Mutating an antibody Fv against ribosomal protein eL14

The target was large ribosomal subunit protein eL14 from Sulfolobus acidocaldarius.

Target sequence: MPAIEIGRICVKTRGREAGKKCVIVDIIDSNFVLVTGPKEINGVKRRRVNILHIEPTDKKVEINKGATDQEVKQAIEQSGLTDFIKEAVKPKIPVI

Starting Fv, numbered sequentially along each chain: VH: EVTLKESGPALVKPTQTLTLTCTFSGFSLKSNSVGVGWIRQPPGKALEWLANIFGDIFDYYNPSLKNRLTISKDTSKNQVVLTMTNMDPVDTATYYCARVPGESFDVWGQGTMVTVSS VL: DIQMTQSPSSLSASVGDRVTITCLASEDLGLDAAWYQQKPGKAPKLLIYANDKLQSGVPSRFSGSGSGTDYTLTISSLQPEDFATYYCQQEDDGAFTFGGGTKVEIK

Computed backbone of the complex, before any changes:
Amino acid sequence: MPAIEIGRICVKTRGREAGKKCVIVDIIDSNFVLVTGPKEINGVKRRRVNILHIEPTDKKVEINKGATDQEVKQAIEQSGLTDFIKEAVKPKIPVI
Amino acid sequence: EVTLKESGPALVKPTQTLTLTCTFSGFSLKSNSVGVGWIRQPPGKALEWLANIFGDIFDYYNPSLKNRLTISKDTSKNQVVLTMTNMDPVDTATYYCARVPGESFDVWGQGTMVTVSS
Amino acid sequence: DIQMTQSPSSLSASVGDRVTITCLASEDLGLDAAWYQQKPGKAPKLLIYANDKLQSGVPSRFSGSGSGTDYTLTISSLQPEDFATYYCQQEDDGAFTFGGGTKVEIK
């Protein structure tokens, strides 16, 4: 299982941003993380998010704790993961 | 024990700015994990969320009121301050502050009634 | 933004009755609901969070459920102290929304 850690790319599972990807930029406590898309890349805002409402992917980027949205953008671009971040995960509801 | 108490003027004139203070104990806003929010309730009407603050960098506002609201904190005094500009008689309500440990309000202050009239 | 429509707006019931209160969300965003009880002249009290989790100190006759757009609060056997107004609430992206309330009165 991929770890919940700084730089981990996750999929949001709840709310209006469900299915969109985000990068963990800080671990606030055992229940909450700070994430960003960042907004410039995929519209996902920098937000405090419940850990139960994200699913980690097997991809991560190299950033420091508390990285700015610009620093996260640069890390995504340097890792060649821009298209991965922009591609939303399809709904869990089955396709027939 | 977690407690919160609202303070501020009971009467405000139209167009004036309302400033409310929430003084709390039993928890800290030094980290970004727990917050304080403000909710109001006009007499006989439903609850309406106003704003939340989590630490120094996470403040959230009701979009319909965001141009009128500012929320801030003083961690050293265990206080949260709400400022609401351009008060109108329709803003007459009981104003509550409450703790936000997650996505709900688990401990509430007793509320303070604010009347806006000429 | 999410709109929460509570129904009924009021109801009359007797002690011992099973009471069900419904909130309908305007969109299915996979969100959880919270439920609050408010007695006249008092602050609201959290009953249920995360759809079905009982807040500490809340009697087990209260339960919550929901998925999609339909969320319910159930009181399995109404007690005299349960006559109050009940509110549902959701949160998305830092924005909180309350339902319009359901007043539960003595029949």

All structures and binding outcomes here were computed, and none was checked by experiment.

The first mutant changed L to R at VL position 29 in CDR-L1, where the leucine lay against target G15 and R16 and made a backbone-to-backbone hydrogen bond with G15. It was predicted to bind about as strongly as the starting design, which remained the template, meaning the best design so far. Arginine kept those contacts despite the like charge of target R16. Salt bridges from VL E27 to target R16 and from VL D93 to target R47 disappeared, perhaps offset by new packing from VH I57 and F58.

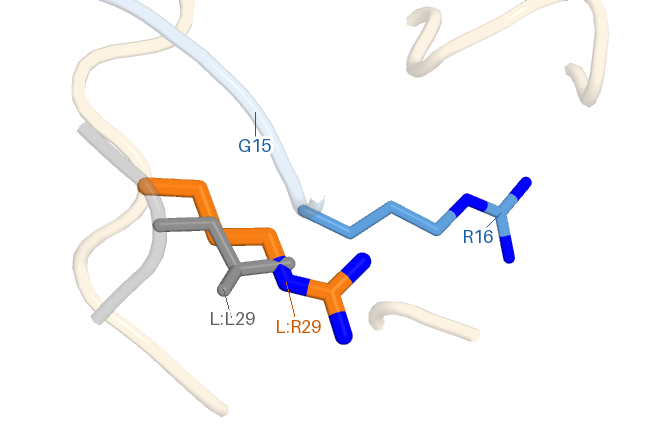
L to R at VL position 29 beside target G15 and R16, with the old side chain gray, the new one orange and target residues blue. Dashes in these pictures mark polar contacts in a single prediction; a bond that most other predictions lack is treated as absent in the text.

The same leucine was then changed from L to D at VL position 29. The predicted effect on binding was essentially nil. Aspartate kept the backbone bond to target G15 but gave up the packing, while VH gained contacts with target D29, F32 and R48. The leucine side chain therefore seemed dispensable.

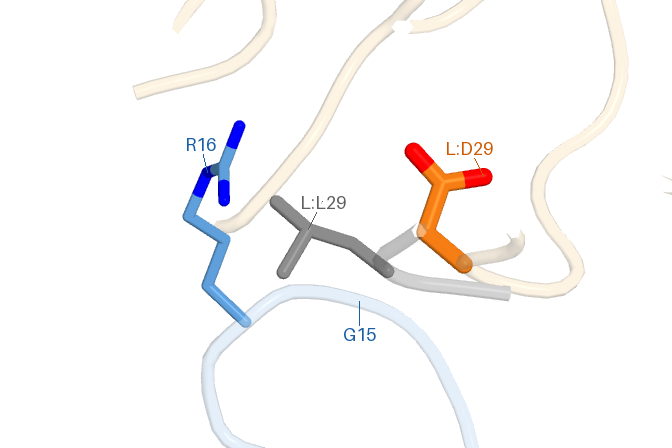
L to D at VL position 29, with target G15 and R16.

Next came K to T at VH position 30, S to T at VH position 31 and L to I at VL position 29. Only the leucine had been in steady contact, with target G15 and R16. Carrying these mutations, the binder was expected to attach far less firmly. It could not be placed reliably on the target, so no contacts explained the loss. All three new residues branch close to the backbone and might have distorted their loops, but none was tested alone.

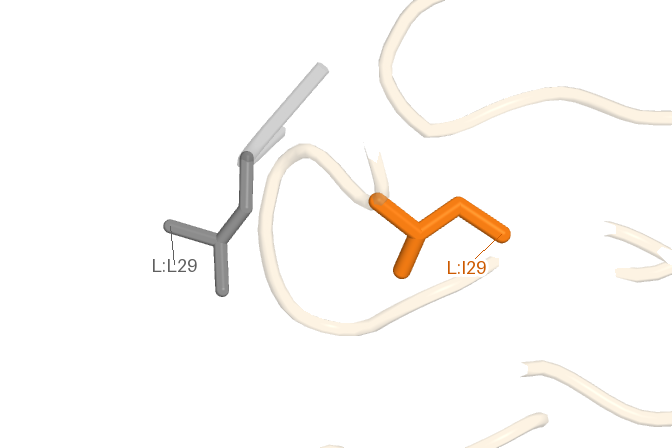
L to I at VL position 29, with the template laid onto the mutant's pose.

D to W at VL position 92 replaced a CDR-L3 aspartate that rested on target G15 and hydrogen bonded to the backbone of target R16. It deserved a look because it severely impaired predicted binding. No dependable binding mode emerged. A bulky indole probably could not fit where the small acid had approached the target backbone.

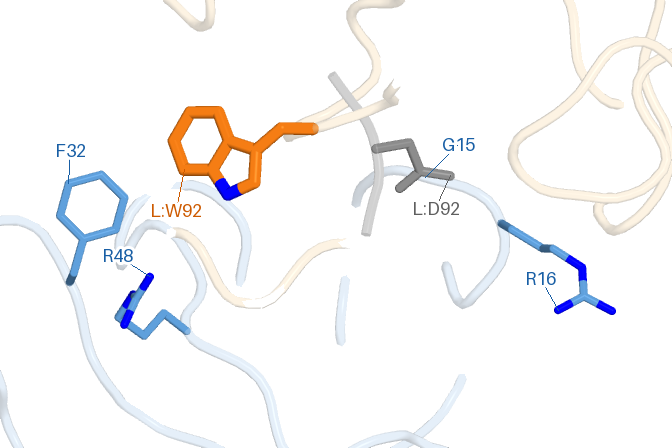
D to W at VL position 92, with target G15, R16, F32 and R48.

The binder was next altered by L to Q at VL position 29, D to V at VL position 92 and D to E at VL position 93. The first two sites touched target G15 and R16, and VL D93 formed salt bridges with target K45 and R47. The modelled grip was greatly loosened, and the geometry became uncertain. Losing the polar contact of VL D92 would fit the tryptophan result, although the other mutations could also have been responsible.

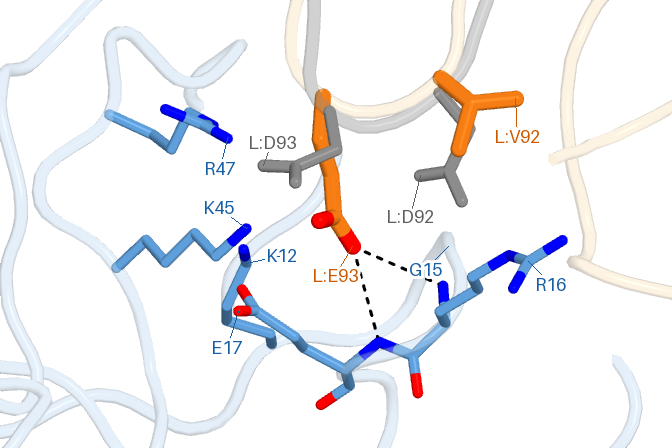
D to V at VL position 92 and D to E at VL position 93, with target K12, G15, R16, E17, K45 and R47.

Another mutant combined N to D at VH position 32, Y to V at VH position 60 and G to Q at VL position 30. VH N32 had contacted target I28 and R48, VH Y60 had leaned on target R47, and the VL G30 backbone had bonded to target R14. With these mutations, the predicted hold loosened sharply, leaving no trustworthy structure to inspect. Removing an aromatic ring or a flexible glycine could each have been costly, but the effects were not separated.

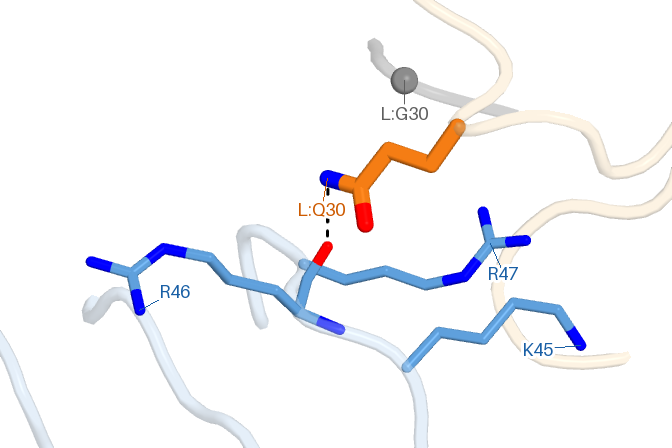
G to Q at VL position 30, with the template laid onto the mutant's pose and target K45, R46 and R47 drawn.

D to R at VL position 93 reversed the charge of the residue paired with target K45 and R47, which also lay near target E17. This mutant was predicted to bind far less strongly than the template, and its position on the target was unresolved. Repulsion from the basic target residues likely outweighed any attraction to that glutamate.

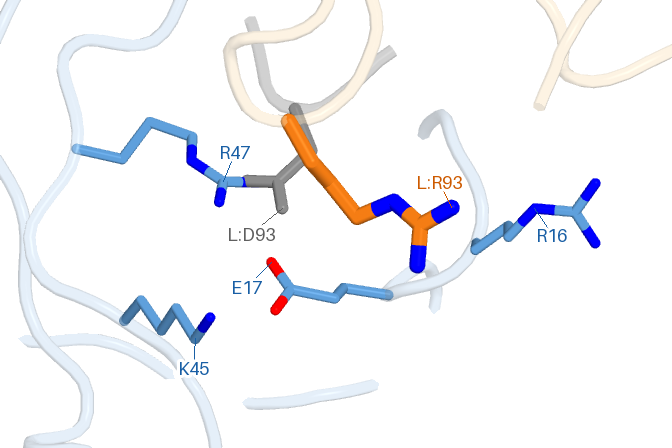
D to R at VL position 93, with target R16, E17, K45 and R47.

F to A at VH position 58 was tried with L to N at VL position 29 and D to P at VL position 32. The phenylalanine had touched target L34, the leucine had touched target G15 and R16, and the aspartate had formed a salt bridge with target R14. The computed verdict was a gain, and this mutant became the template. VH A58 made no steady contact, VL N29 kept its hold on target G15, and VL P32 met target H53. VH I57 reached target I28, and a backbone bond to target R48 appeared at VH G102 as one vanished at VH N32. Proline may have stiffened CDR-L1, or alanine may have let CDR-H2 settle differently, but no single mutation could be credited.

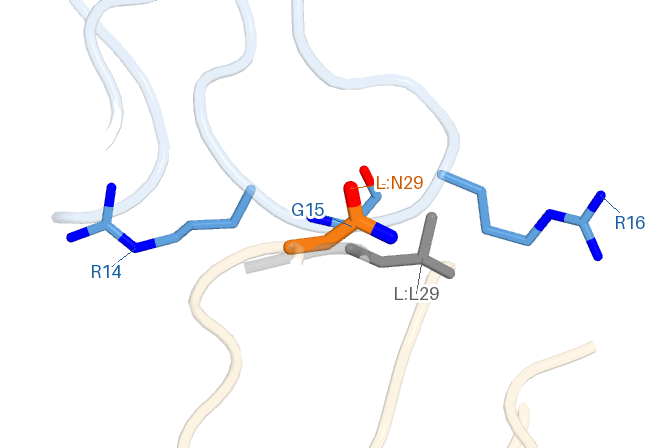
L to N at VL position 29, with target R14, G15 and R16.

On this template, G to Q at VH position 102 added a side chain to the CDR-H3 residue whose backbone bonded to target R48. The binder carrying it was predicted to attach about as firmly. Glutamine kept that bond and reached target F32, but VL P32 left target H53, and VL D93 traded its salt bridge with target R47 for bridges with target K12 and R16. The gains and losses apparently cancelled.

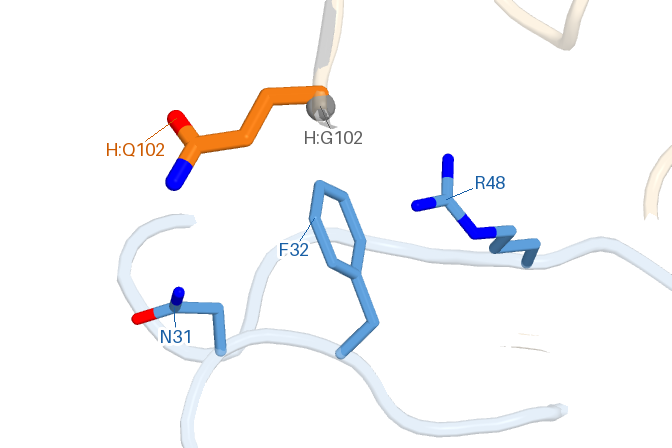
G to Q at VH position 102, with target N31, F32 and R48.

E to L at VH position 103 replaced a glutamate that lay against target F32 and N50 and hydrogen bonded to the latter. It was worth noting because predicted binding hardly moved. Leucine retained only the contact with target F32, and the binder shifted. VH N32 and I57 gained contacts, while VL N29 left target G15 and VH G102 lost its bond to target R48. The bond to target N50 thus looked replaceable.

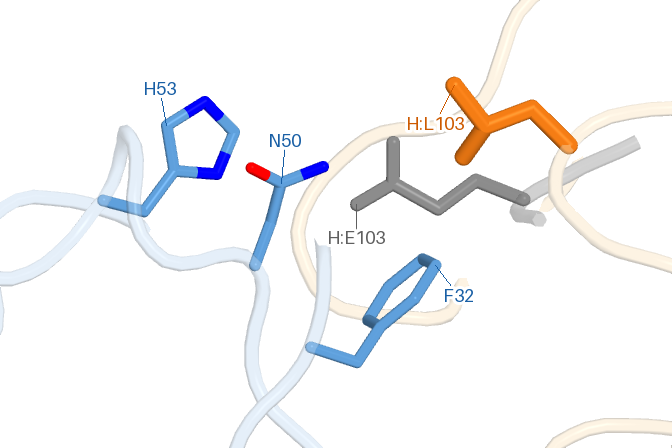
E to L at VH position 103, with target F32, N50 and H53.

CDR-H1 was then altered by S to G at VH position 33, where serine hydrogen bonded to target D29 and, through its backbone, to target R48. The predicted grip was loosened. Glycine kept only the backbone bond, and VL P32 lost target H53, although VH N32 and I57 gained contacts. The missing hydroxyl or a floppier loop could have accounted for the loss.

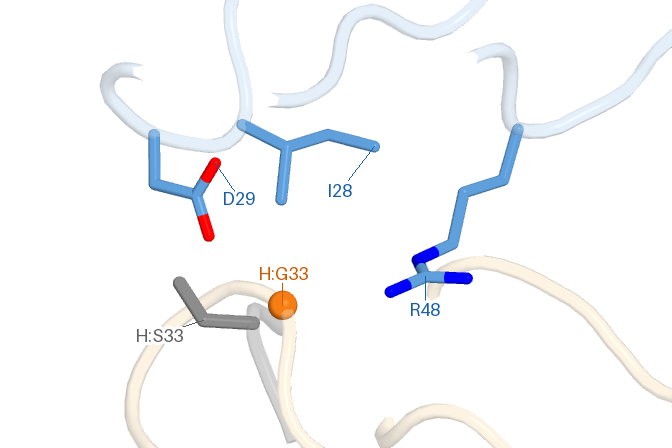
S to G at VH position 33, with target I28, D29 and R48.

S to E at VH position 33 came together with N to L at VL position 29 and G to M at VL position 30. The serine had bonded to target D29 and R48, the asparagine to target G15 and the glycine to target R14. With this set, the modelled hold weakened. All three sites kept their backbone bonds and added packing, on target I28, R16 and R14 respectively. However, the bond to target D29 went, as did those from VH Y60 to target R48 and VL D93 to target R47. The extra packing seemingly did not repay the lost hydrogen bonds.

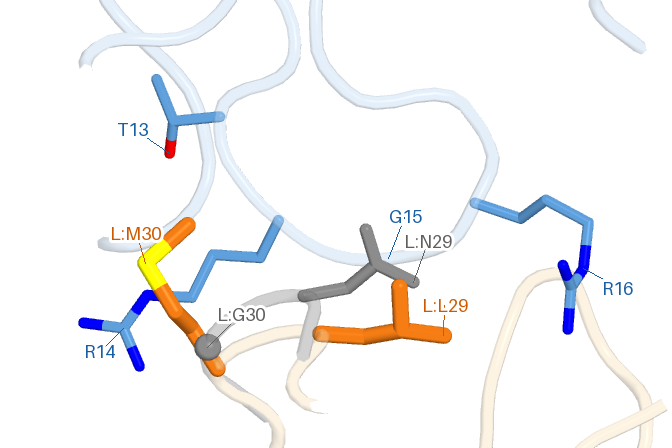
N to L at VL position 29 and G to M at VL position 30, with target T13, R14, G15 and R16.

I to W at VH position 57 enlarged a CDR-H2 residue that sat against target I28. The mutant was predicted to bind much less strongly than the template. No reliable arrangement of the complex was found, so crowding by the large ring was only a plausible guess.

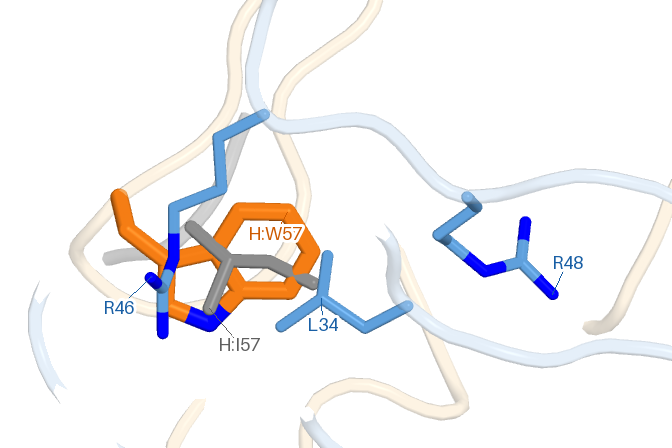
I to W at VH position 57, with the template laid onto the mutant's pose and target L34, R46 and R48 drawn.

I to E at VH position 57 was combined with N to L at VL position 29 and P to S at VL position 32. The old residues had touched target I28, G15 and H53 respectively. The binding prediction came out as a loss. VH E57 gained a salt bridge with target R48 and packing on target L34, R46 and R47, and VL L29 reached target R16. But VH Y60 and G102 lost their bonds to target R48, and VL S32 only grazed the target. The glutamate may have displaced better interactions, though it was never tried alone.

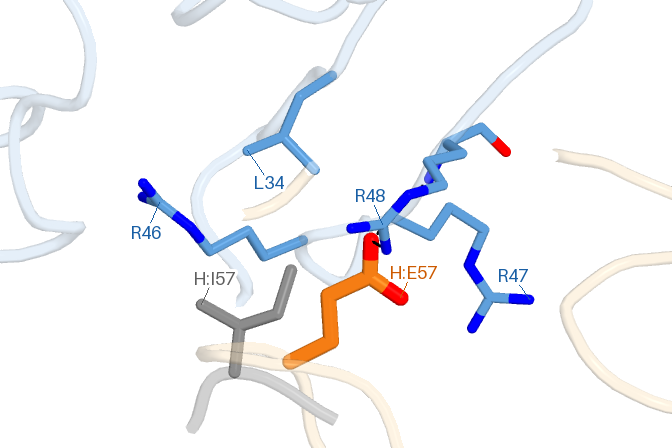
I to E at VH position 57, with the template laid onto the mutant's pose and target L34, R46, R47 and R48 drawn.

S to A at VH position 33 removed the hydroxyl that bonded to target D29. Carrying it, the binder was expected to attach less firmly. Alanine kept the backbone bond to target R48, while VL D93 lost its own to target R47. Since alanine lacks glycine's flexibility, the two results together suggested that the hydroxyl helped in this template.

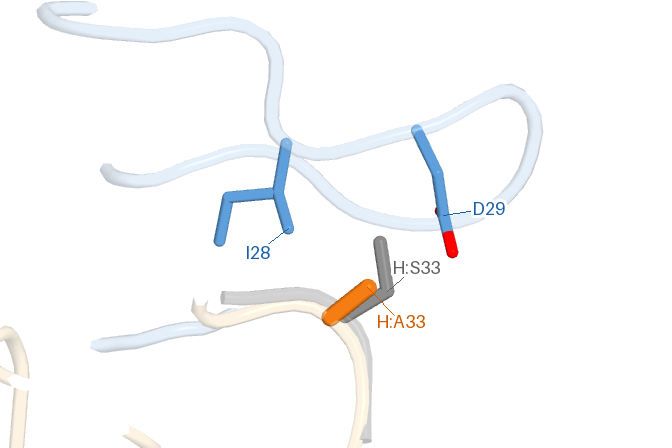
S to A at VH position 33, with target I28 and D29.

S to A at VH position 33 was then joined by N to L at VL position 29 and P to S at VL position 32, replacing residues that touched target D29, G15 and H53 respectively. The combination merited attention because it left predicted binding about level with the template. VL S32 only brushed target R14, but VL L29 added packing on target R16, VH N32 on target I28, and VH I57 on target L34 and R48. These contacts may have made up for the hydroxyl, whose value seemed to depend on its surroundings.

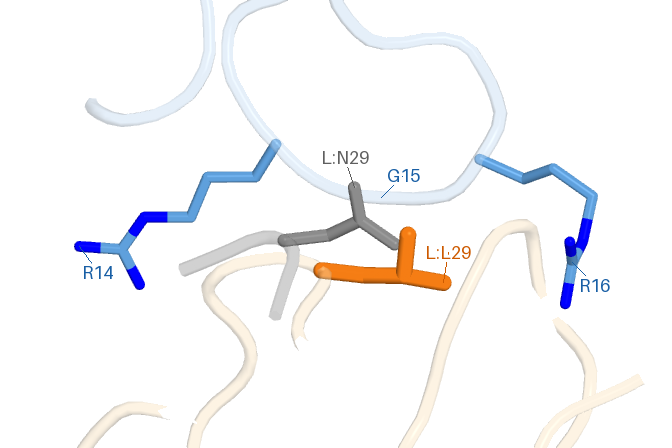
N to L at VL position 29, with target R14, G15 and R16.

The binder was next altered by N to R at VL position 29, where asparagine touched only target G15. Its predicted grip was slightly tightened, and this mutant became the template. Arginine kept the backbone bond and packing at target G15 and also lay against target R16, so its long side chain may have gained a little more than the like charges cost. Arginine had been no better than leucine in the starting design, which argued against any strong preference.

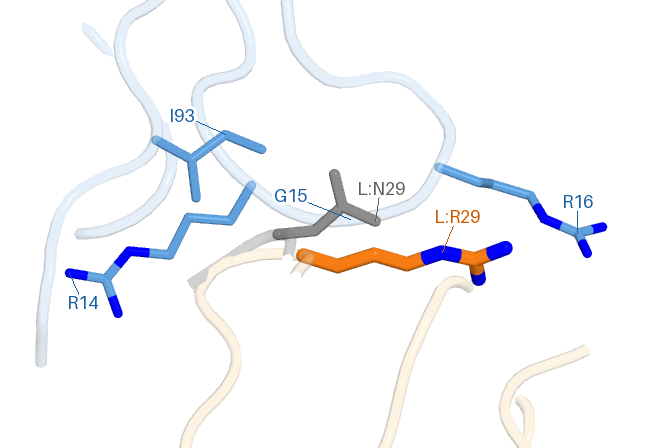
N to R at VL position 29, with target R14, G15, R16 and I93.

N to L at VH position 32 replaced a CDR-H1 residue that by then only skimmed target I28. With leucine, the predicted hold tightened, and the mutation was carried into the template. VH L32 nestled against target I28 and L34 and made a backbone bond to target R48, while VH D59 gained a salt bridge with target R47. VH S33 lost its contacts with target D29 and R48, and VH I57 left target I28. Leucine probably covered this hydrophobic patch on the target's strands better than a polar amide could.

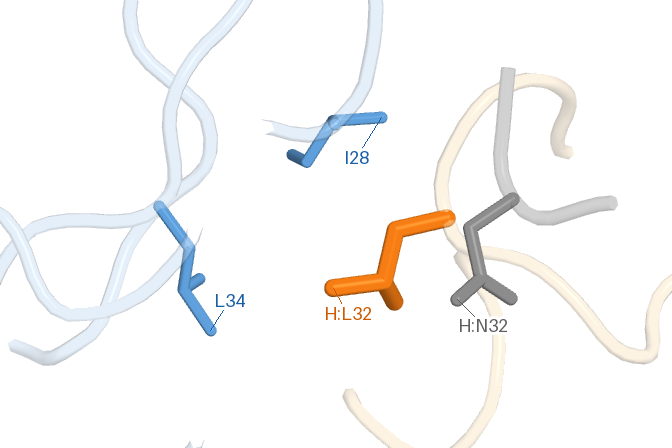
N to L at VH position 32, with target I28 and L34.

S to A at VH position 33 was repeated on this template, where serine made only glancing contact with target I28, D29 and R48. The mutant was predicted to bind about as strongly, and serine was retained. Alanine sat just as loosely, so the mutation was presumably harmless because there was no longer a hydrogen bond to lose.

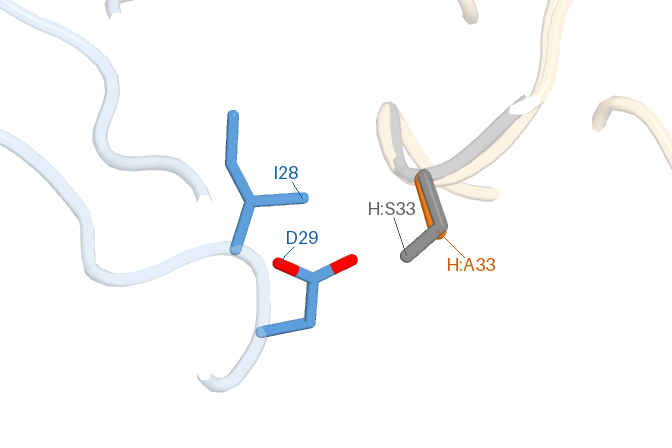
S to A at VH position 33, with target I28 and D29.

The best design overall carried N to L at VH position 32, F to A at VH position 58, L to R at VL position 29 and D to P at VL position 32. It was predicted to bind far better than the starting Fv, with moderate confidence in the modelled interface.

Final Fv: VH: EVTLKESGPALVKPTQTLTLTCTFSGFSLKSLSVGVGWIRQPPGKALEWLANIFGDIADYYNPSLKNRLTISKDTSKNQVVLTMTNMDPVDTATYYCARVPGESFDVWGQGTMVTVSS VL: DIQMTQSPSSLSASVGDRVTITCLASEDRGLPAAWYQQKPGKAPKLLIYANDKLQSGVPSRFSGSGSGTDYTLTISSLQPEDFATYYCQQEDDGAFTFGGGTKVEIK

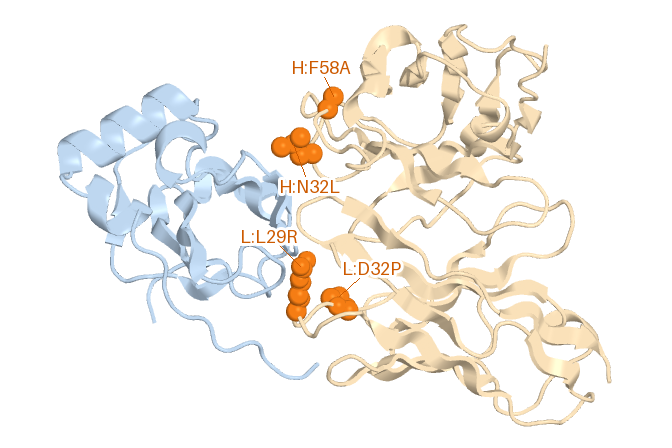
The whole final complex, with the target pale blue, the binder pale orange and the side chains that differ from the start as orange spheres.

Taken together, the predictions favored a binder that met the target's basic residues with acids and backbone hydrogen bonds while covering its hydrophobic patch. On VH, that meant an aliphatic side chain at position 32 against target I28 and L34, with VH F54, D59, Y60 and the G102 backbone around target R47 and R48. On VL, it meant aspartates at positions 92 and 93 facing target R16 and R47, and the backbone of positions 29 and 30 bonded to target G15 and R14. VL position 29 accepted several side chains, with a slight edge for arginine over asparagine. VH A58 and VL P32 were favored only as part of a group, and serine at VH position 33 seemed useful only while it could bond to target D29.

The predictions disfavored tryptophan at VL position 92 or VH position 57, and arginine at VL position 93. They also tended to go against combinations that gained packing or a salt bridge while giving up several existing hydrogen bonds around target R47 and R48.